Student: The target is an archaeal flavodoxin-like domain-containing protein, possibly just one domain of it, and the binder is a nanobody.

Target: METLITYDSAKGDAGKVAKAICSGIKQMGFTDVNCKAADKVTAADLQRADVWIMGSPSGFLAGRRIIKVIGGAPRDSNVKGFAFDTRLPGANIGPSEKIAMAMSAKGVDVMGKTYFSLGPGNALIEGEEELAVAYGRNLVNRFR

Starting nanobody: EVQLVESGGGLVQAGGSLRLSCVASGIKSFYNFNAWYRQPPGNERDWVATILKDLTLDADSVKGRFTVSRDNAKNTLYLQMNSLEPEDTATYYCWDFKNRIWGQGTLVTVSS

A model of the two together, with the target as the first chain:
């Protein structure tokens, strides 16, 4: 079981969330986890992975880098996908919606999407990083 | 003191339905990350379903039959259980990831 976690490095701590999720998965004994910024993801990374976890901070035109990564991948109905975004209070929707749609268009079995909350300065609210670690630990229940 | 109290368990025939509730007290609201687990007689505690903000995840054994939901105004976590099978017999526990606390459990018995 190999997991690719990728994120848009734009302001909004999506990378911090991605790394926390990676840590949570590793804590459960799943060490084949590759966490990379979107601009460093290769076609080989996408092809090897059984699980895609992809996220972006919110904002105008947010998610475009992640959608581009997905667009460069071959269709693969054997991949399980999870999308996430980071968003400010009051936002009801974020780029995880478009990311999930792009994954689905590639045949990926999109298992879910969620978000993590930002506060002042587009930084994660206290406790959100720890929540992302716990999310990573819980996700392995879906790897089976 | 923070406490979780499950309710709604009982005896039900196979094919029936139950709705479990988990009420939190001693806090202003549930945090955004909660789960249901179950412990079948003589077995370990197994994961059933998780809710993280607007995301729900279900174990394959309950997919399509159980639905987790939350009412933040009532500090209540729900598990709607449909099409119950004898294999669903267990004590059901709610879990709060933030406070790392378990409820006392509610027994569900499904007879054939």

What is the site like?

Tutor: It spans a strand around target K113 to S117 and the neighboring helix from E128 to R142, mixing exposed backbone, hydrophobic side chains and charges. Numbering runs sequentially along each chain, not by an antibody scheme. All structures and binding effects here come from calculation, not experiment.

Student: The first candidate is L55->I, in the nanobody's CDR2. How does it fare?

Tutor: It scores far below the start, which remains the working design. L55 rests against target G112, K113, T114 and Y135, while the isoleucine version has no reliable predicted placement. Isoleucine is equally hydrophobic but branches nearer the backbone, so shape may be the problem.

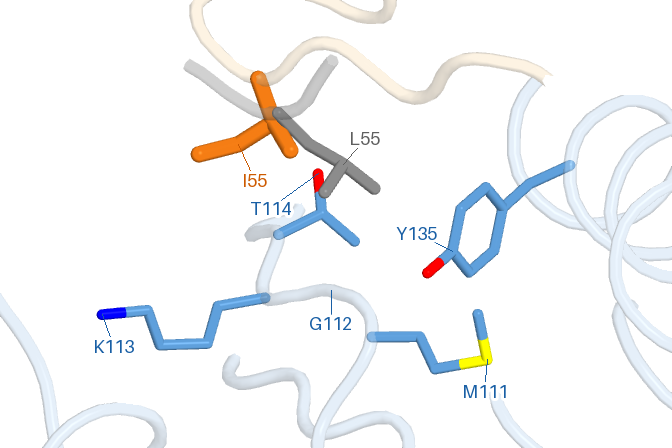
Binder L55->I near target G112, K113, T114 and Y135, with the old side chain gray, the new one orange and target residues blue. Only one of the repeated predictions is pictured each time, with dashes for its possible hydrogen bonds; the text follows the consensus of the predictions, so the two can differ.

Student: What about L57->F, in the same loop?

Tutor: Computed binding goes down, so leucine stays. L57 only grazes a patch including target F82, M111, Y135 and R142. That might look like room for a ring, but the complex becomes uncertain with phenylalanine, perhaps because it is too bulky or rigid.

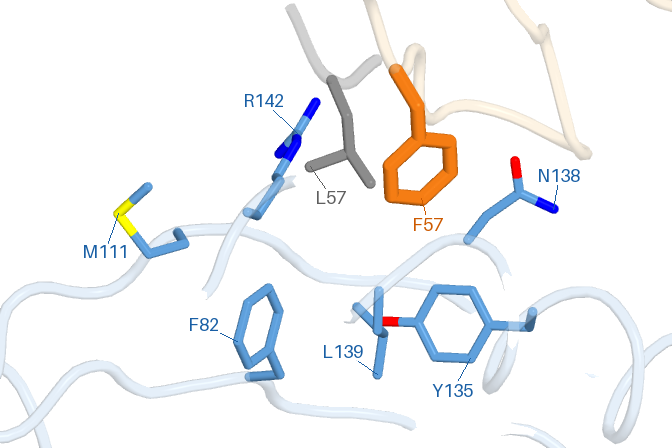
Binder L57->F with target F82, M111, Y135 and R142.

Student: And L52->N, also in CDR2?

Tutor: The calculation strongly disfavors it, and it is dropped. L52 lies against target L131 and Y135; with asparagine, no dependable pose emerges. A polar amide probably cannot replace leucine against that hydrophobic surface.

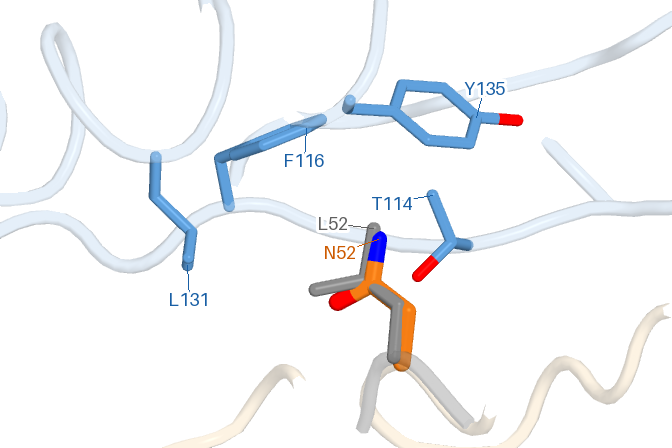
Binder L52->N, laid onto the earlier design's pose, with target T114, F116, L131 and Y135.

Student: What does K53->R do next door?

Tutor: It scores above the start and becomes the working design. Like lysine, arginine hydrogen-bonds to the backbone of target Y115, leans on that residue and forms a salt bridge with E128. The unchanged contacts don't explain the gain, though arginine's broad, flat charged group may make them with better geometry.

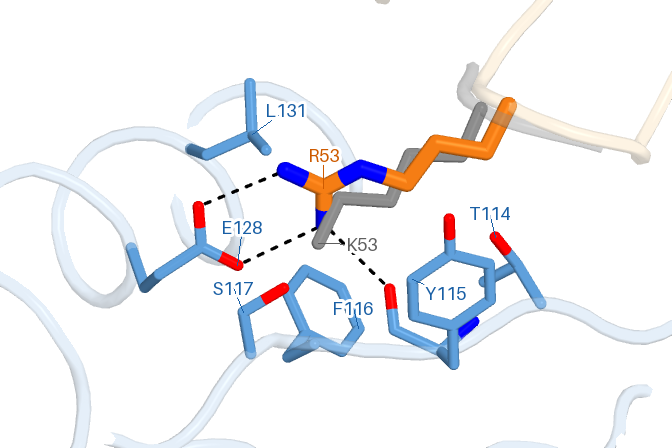
Binder K53->R with target Y115, F116, S117 and E128.

Student: How about R53->Q at that same position?

Tutor: Computed binding falls sharply, and R53 is retained. The model can no longer place the nanobody with confidence. Glutamine can hydrogen-bond, but it is shorter and cannot form the salt bridge to target E128. Taken with lysine and arginine, this suggests a need for a long, positive side chain.

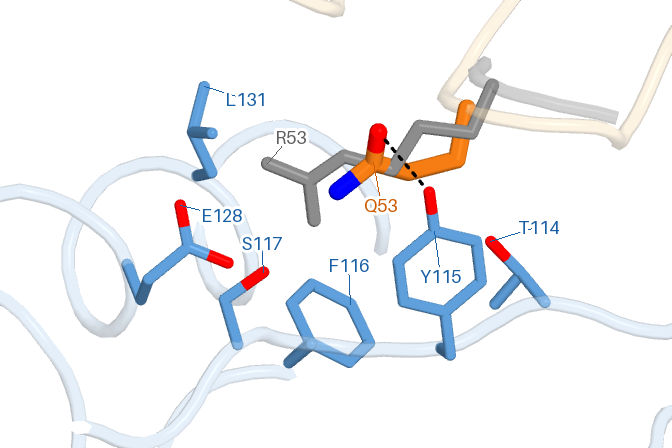
Binder R53->Q with target Y115, F116, S117 and E128.

Student: Where does L57->D land?

Tutor: Far below the working design, which keeps its leucine. Here L57 sits against target F82, M111 and R142. Aspartate gains a salt bridge with R142 but abandons the other two. Binder L52 also loses a backbone hydrogen bond to target T114, and binder L55 leaves G112 and Y135. The charge pair apparently cannot pay for the lost hydrophobic contact and the disturbed loop.

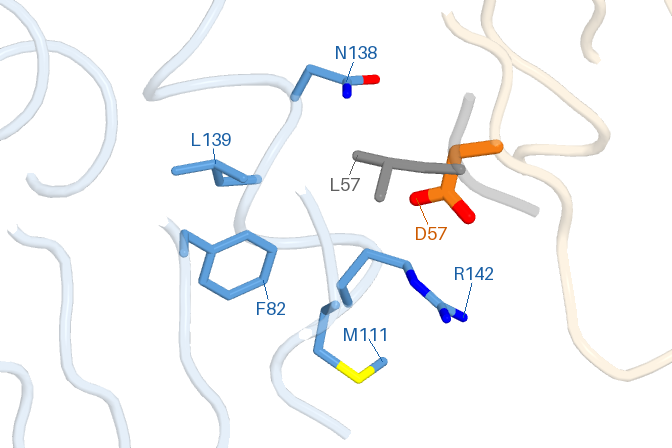
Binder L57->D with target F82, M111 and R142.

Student: And L57->Y?

Tutor: That is heavily disfavored by the calculation and set aside. No trustworthy arrangement replaces leucine's fit against target F82, M111 and R142. Since phenylalanine also scores below leucine, this spot seems to suit a nonpolar side chain smaller than an aromatic ring.

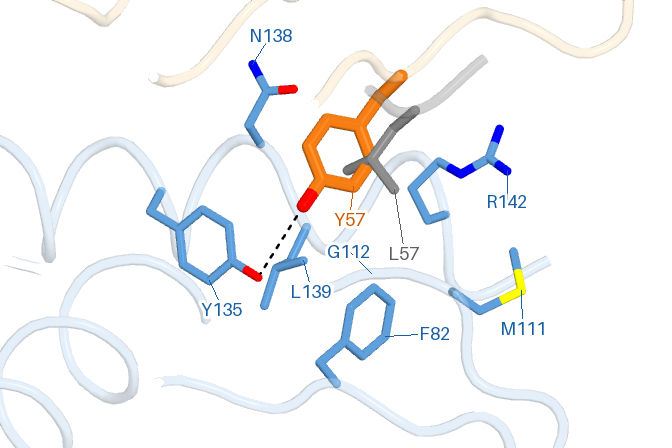
Binder L57->Y with target F82, M111, Y135 and R142.

Student: What happens to L55->I now that R53 is present?

Tutor: Again it scores far below the working design, so L55 stays. Leucine still meets target G112, K113, T114 and Y135, and isoleucine still leaves the binding pose unresolved. The same result in both backgrounds supports a preference for leucine's particular shape.

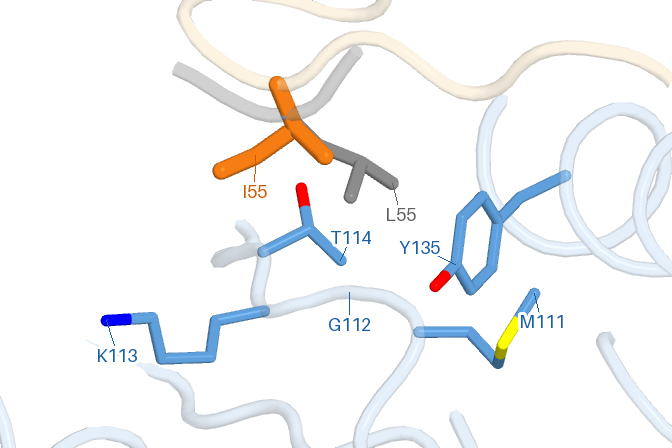
Binder L55->I with target G112, K113, T114 and Y135.

Student: How does L52->F compare?

Tutor: Computed binding goes up, and the working design now carries L52->F/K53->R. Leucine touches target T114, L131 and Y135, with a backbone hydrogen bond to T114. Phenylalanine keeps touching T114 and Y135 and reaches F116, although the L131 contact and the hydrogen bond are absent from this model. Its ring plausibly fills the space between the target's aromatic residues better.

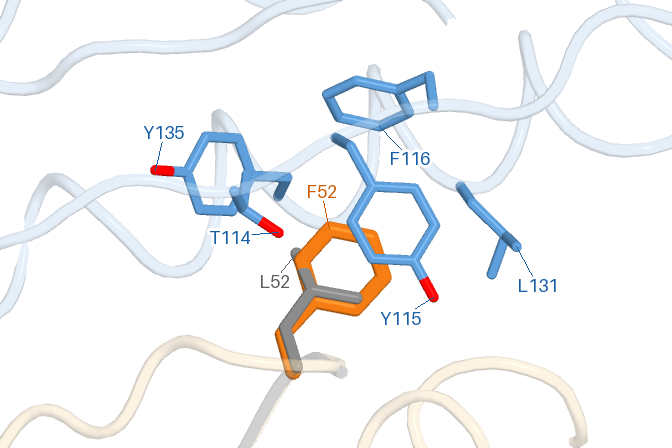
Binder L52->F with target T114, F116, L131 and Y135.

Student: Over in CDR1, what comes of F33->L?

Tutor: It scores about level with the working design, so F33 remains. Phenylalanine covers target L131, A134, Y135 and N138 on the helix, and leucine keeps all but L131. Binder N32 and F52 pick up that contact, and binder Y37 gains a hydrogen bond to target N141. These adjustments may offset the smaller side chain.

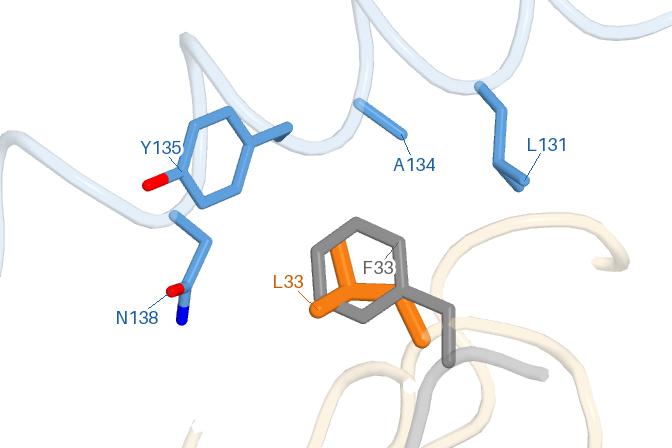
Binder F33->L with target L131, A134, Y135 and N138.

Student: Back in CDR2, what about D58->E?

Tutor: Computed binding is essentially unchanged, and D58 is kept. Either acid only skims target R142, so the extra length seems to find nothing useful. Binder L55 gains contact with target K113, and binder L57 with M111, without a clear predicted benefit.

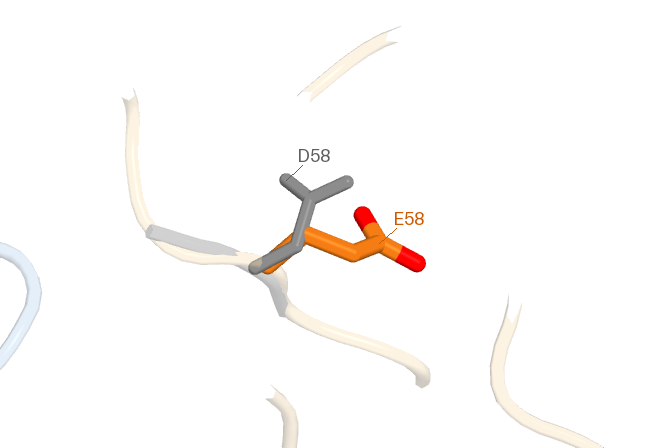
Binder D58->E, with no target residue close enough to be drawn.

Student: What is the result for F52->Y?

Tutor: The calculation disfavors it by a wide margin, so F52 stays. Phenylalanine nestles against target T114, F116 and Y135, whereas tyrosine yields no convincing complex. The added hydroxyl may be crowded, or buried without a partner. Together with asparagine's result, that points to a strictly nonpolar position.

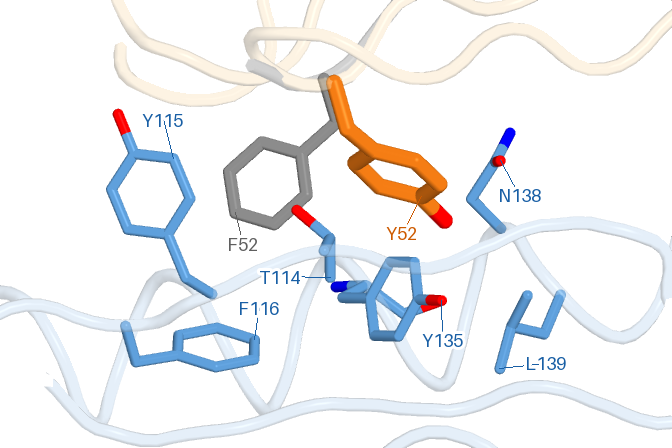
Binder F52->Y, laid onto the earlier design's pose, with target T114, F116 and Y135.

Student: And D54->T, in the same loop?

Tutor: This candidate scores above the working design and replaces it. Aspartate simply rests on target Y115; threonine keeps that contact and adds a hydrogen bond to the backbone of K113. Binder L55 and L57 also pick up target K113 and M111, while binder F33 loses L131 and N138. A small neutral side chain with a hydroxyl may help the loop settle along the strand.

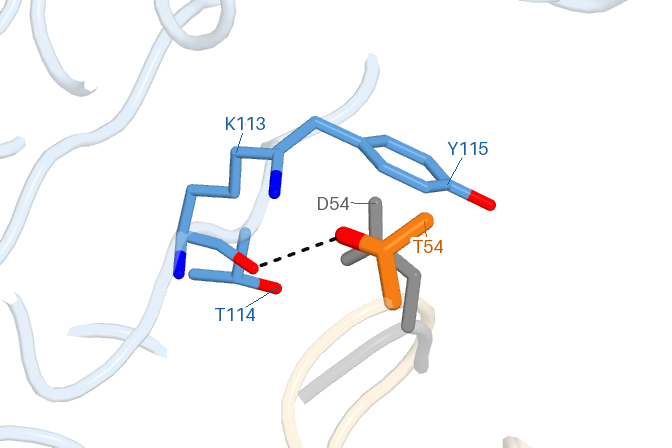
Binder D54->T with target K113, T114 and Y115.

Student: In CDR3, how does K98->L do?

Tutor: Computed binding goes down, and lysine is retained. K98 hardly reaches target L131. Leucine makes fuller contact there, and binder F33 regains target N138, but binder R100 loses its salt bridge with E130. That loss, or removing a positive charge near an acidic part of the helix, may outweigh the added packing.

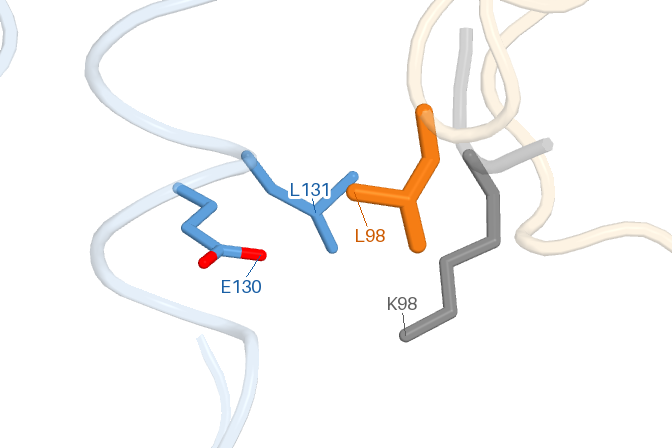
Binder K98->L with target E130 and L131.

Student: What does L57->D do with F52 and T54 in place?

Tutor: It scores far below the working design and is not carried forward. Aspartate again trades leucine's contacts with target F82 and M111 for a salt bridge to R142. Binder F33 and F97 gain contacts on the helix, but binder F52 loses the backbone hydrogen bond to T114 that it has in the working design, and binder T54 loses both its K113 hydrogen bond and its Y115 contact. Both aspartate candidates suggest that L57 helps hold CDR2 against the strand.

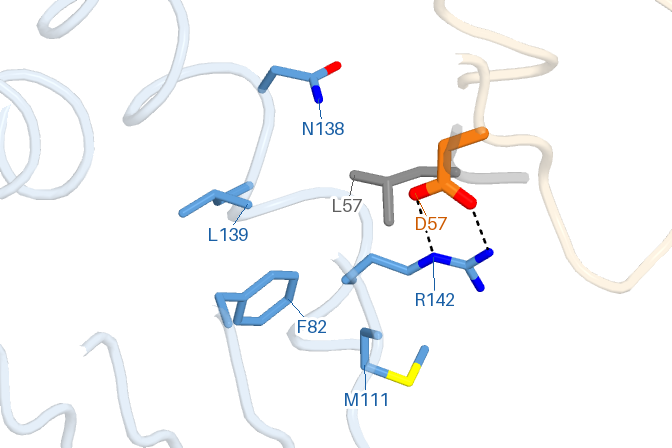
Binder L57->D with target F82, M111 and R142.

Student: Which design is best overall?

Tutor: The one carrying L52->F/K53->R/D54->T, all in CDR2. It scores far above the start, and its interface is predicted with confidence.

Final nanobody: EVQLVESGGGLVQAGGSLRLSCVASGIKSFYNFNAWYRQPPGNERDWVATIFRTLTLDADSVKGRFTVSRDNAKNTLYLQMNSLEPEDTATYYCWDFKNRIWGQGTLVTVSS

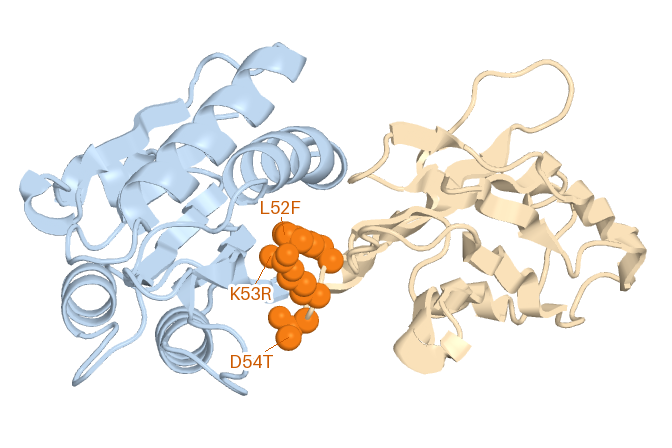
The whole final complex, with the target pale blue, the binder pale orange and the side chains that differ from the start as orange spheres.

Student: So what does this target want from a binder?

Tutor: The predictions favor a CDR2 that hydrogen-bonds to the target backbone from K113 to Y115 while covering the hydrophobic surface beside it. On the binder, that means phenylalanine at 52 against target F116 and Y135, arginine at 53 reaching E128, and threonine at 54 beside K113. Leucine is favored at 55, by target G112 and Y135, and at 57, over F82 and M111.

Around that core, binder position 33 accepts phenylalanine or leucine against the helix, and 58 accepts either acid. Binder W47, T50, D60, F97 and R100 also contact the helix in the final model, but no candidate tests them directly.

The predictions argue against polar groups at 52, losing the long positive side chain at 53, isoleucine at 55, and rings or aspartate at 57. They also disfavor gaining a contact at the expense of established ones, as leucine at 98 does when binder R100 lets go of target E130.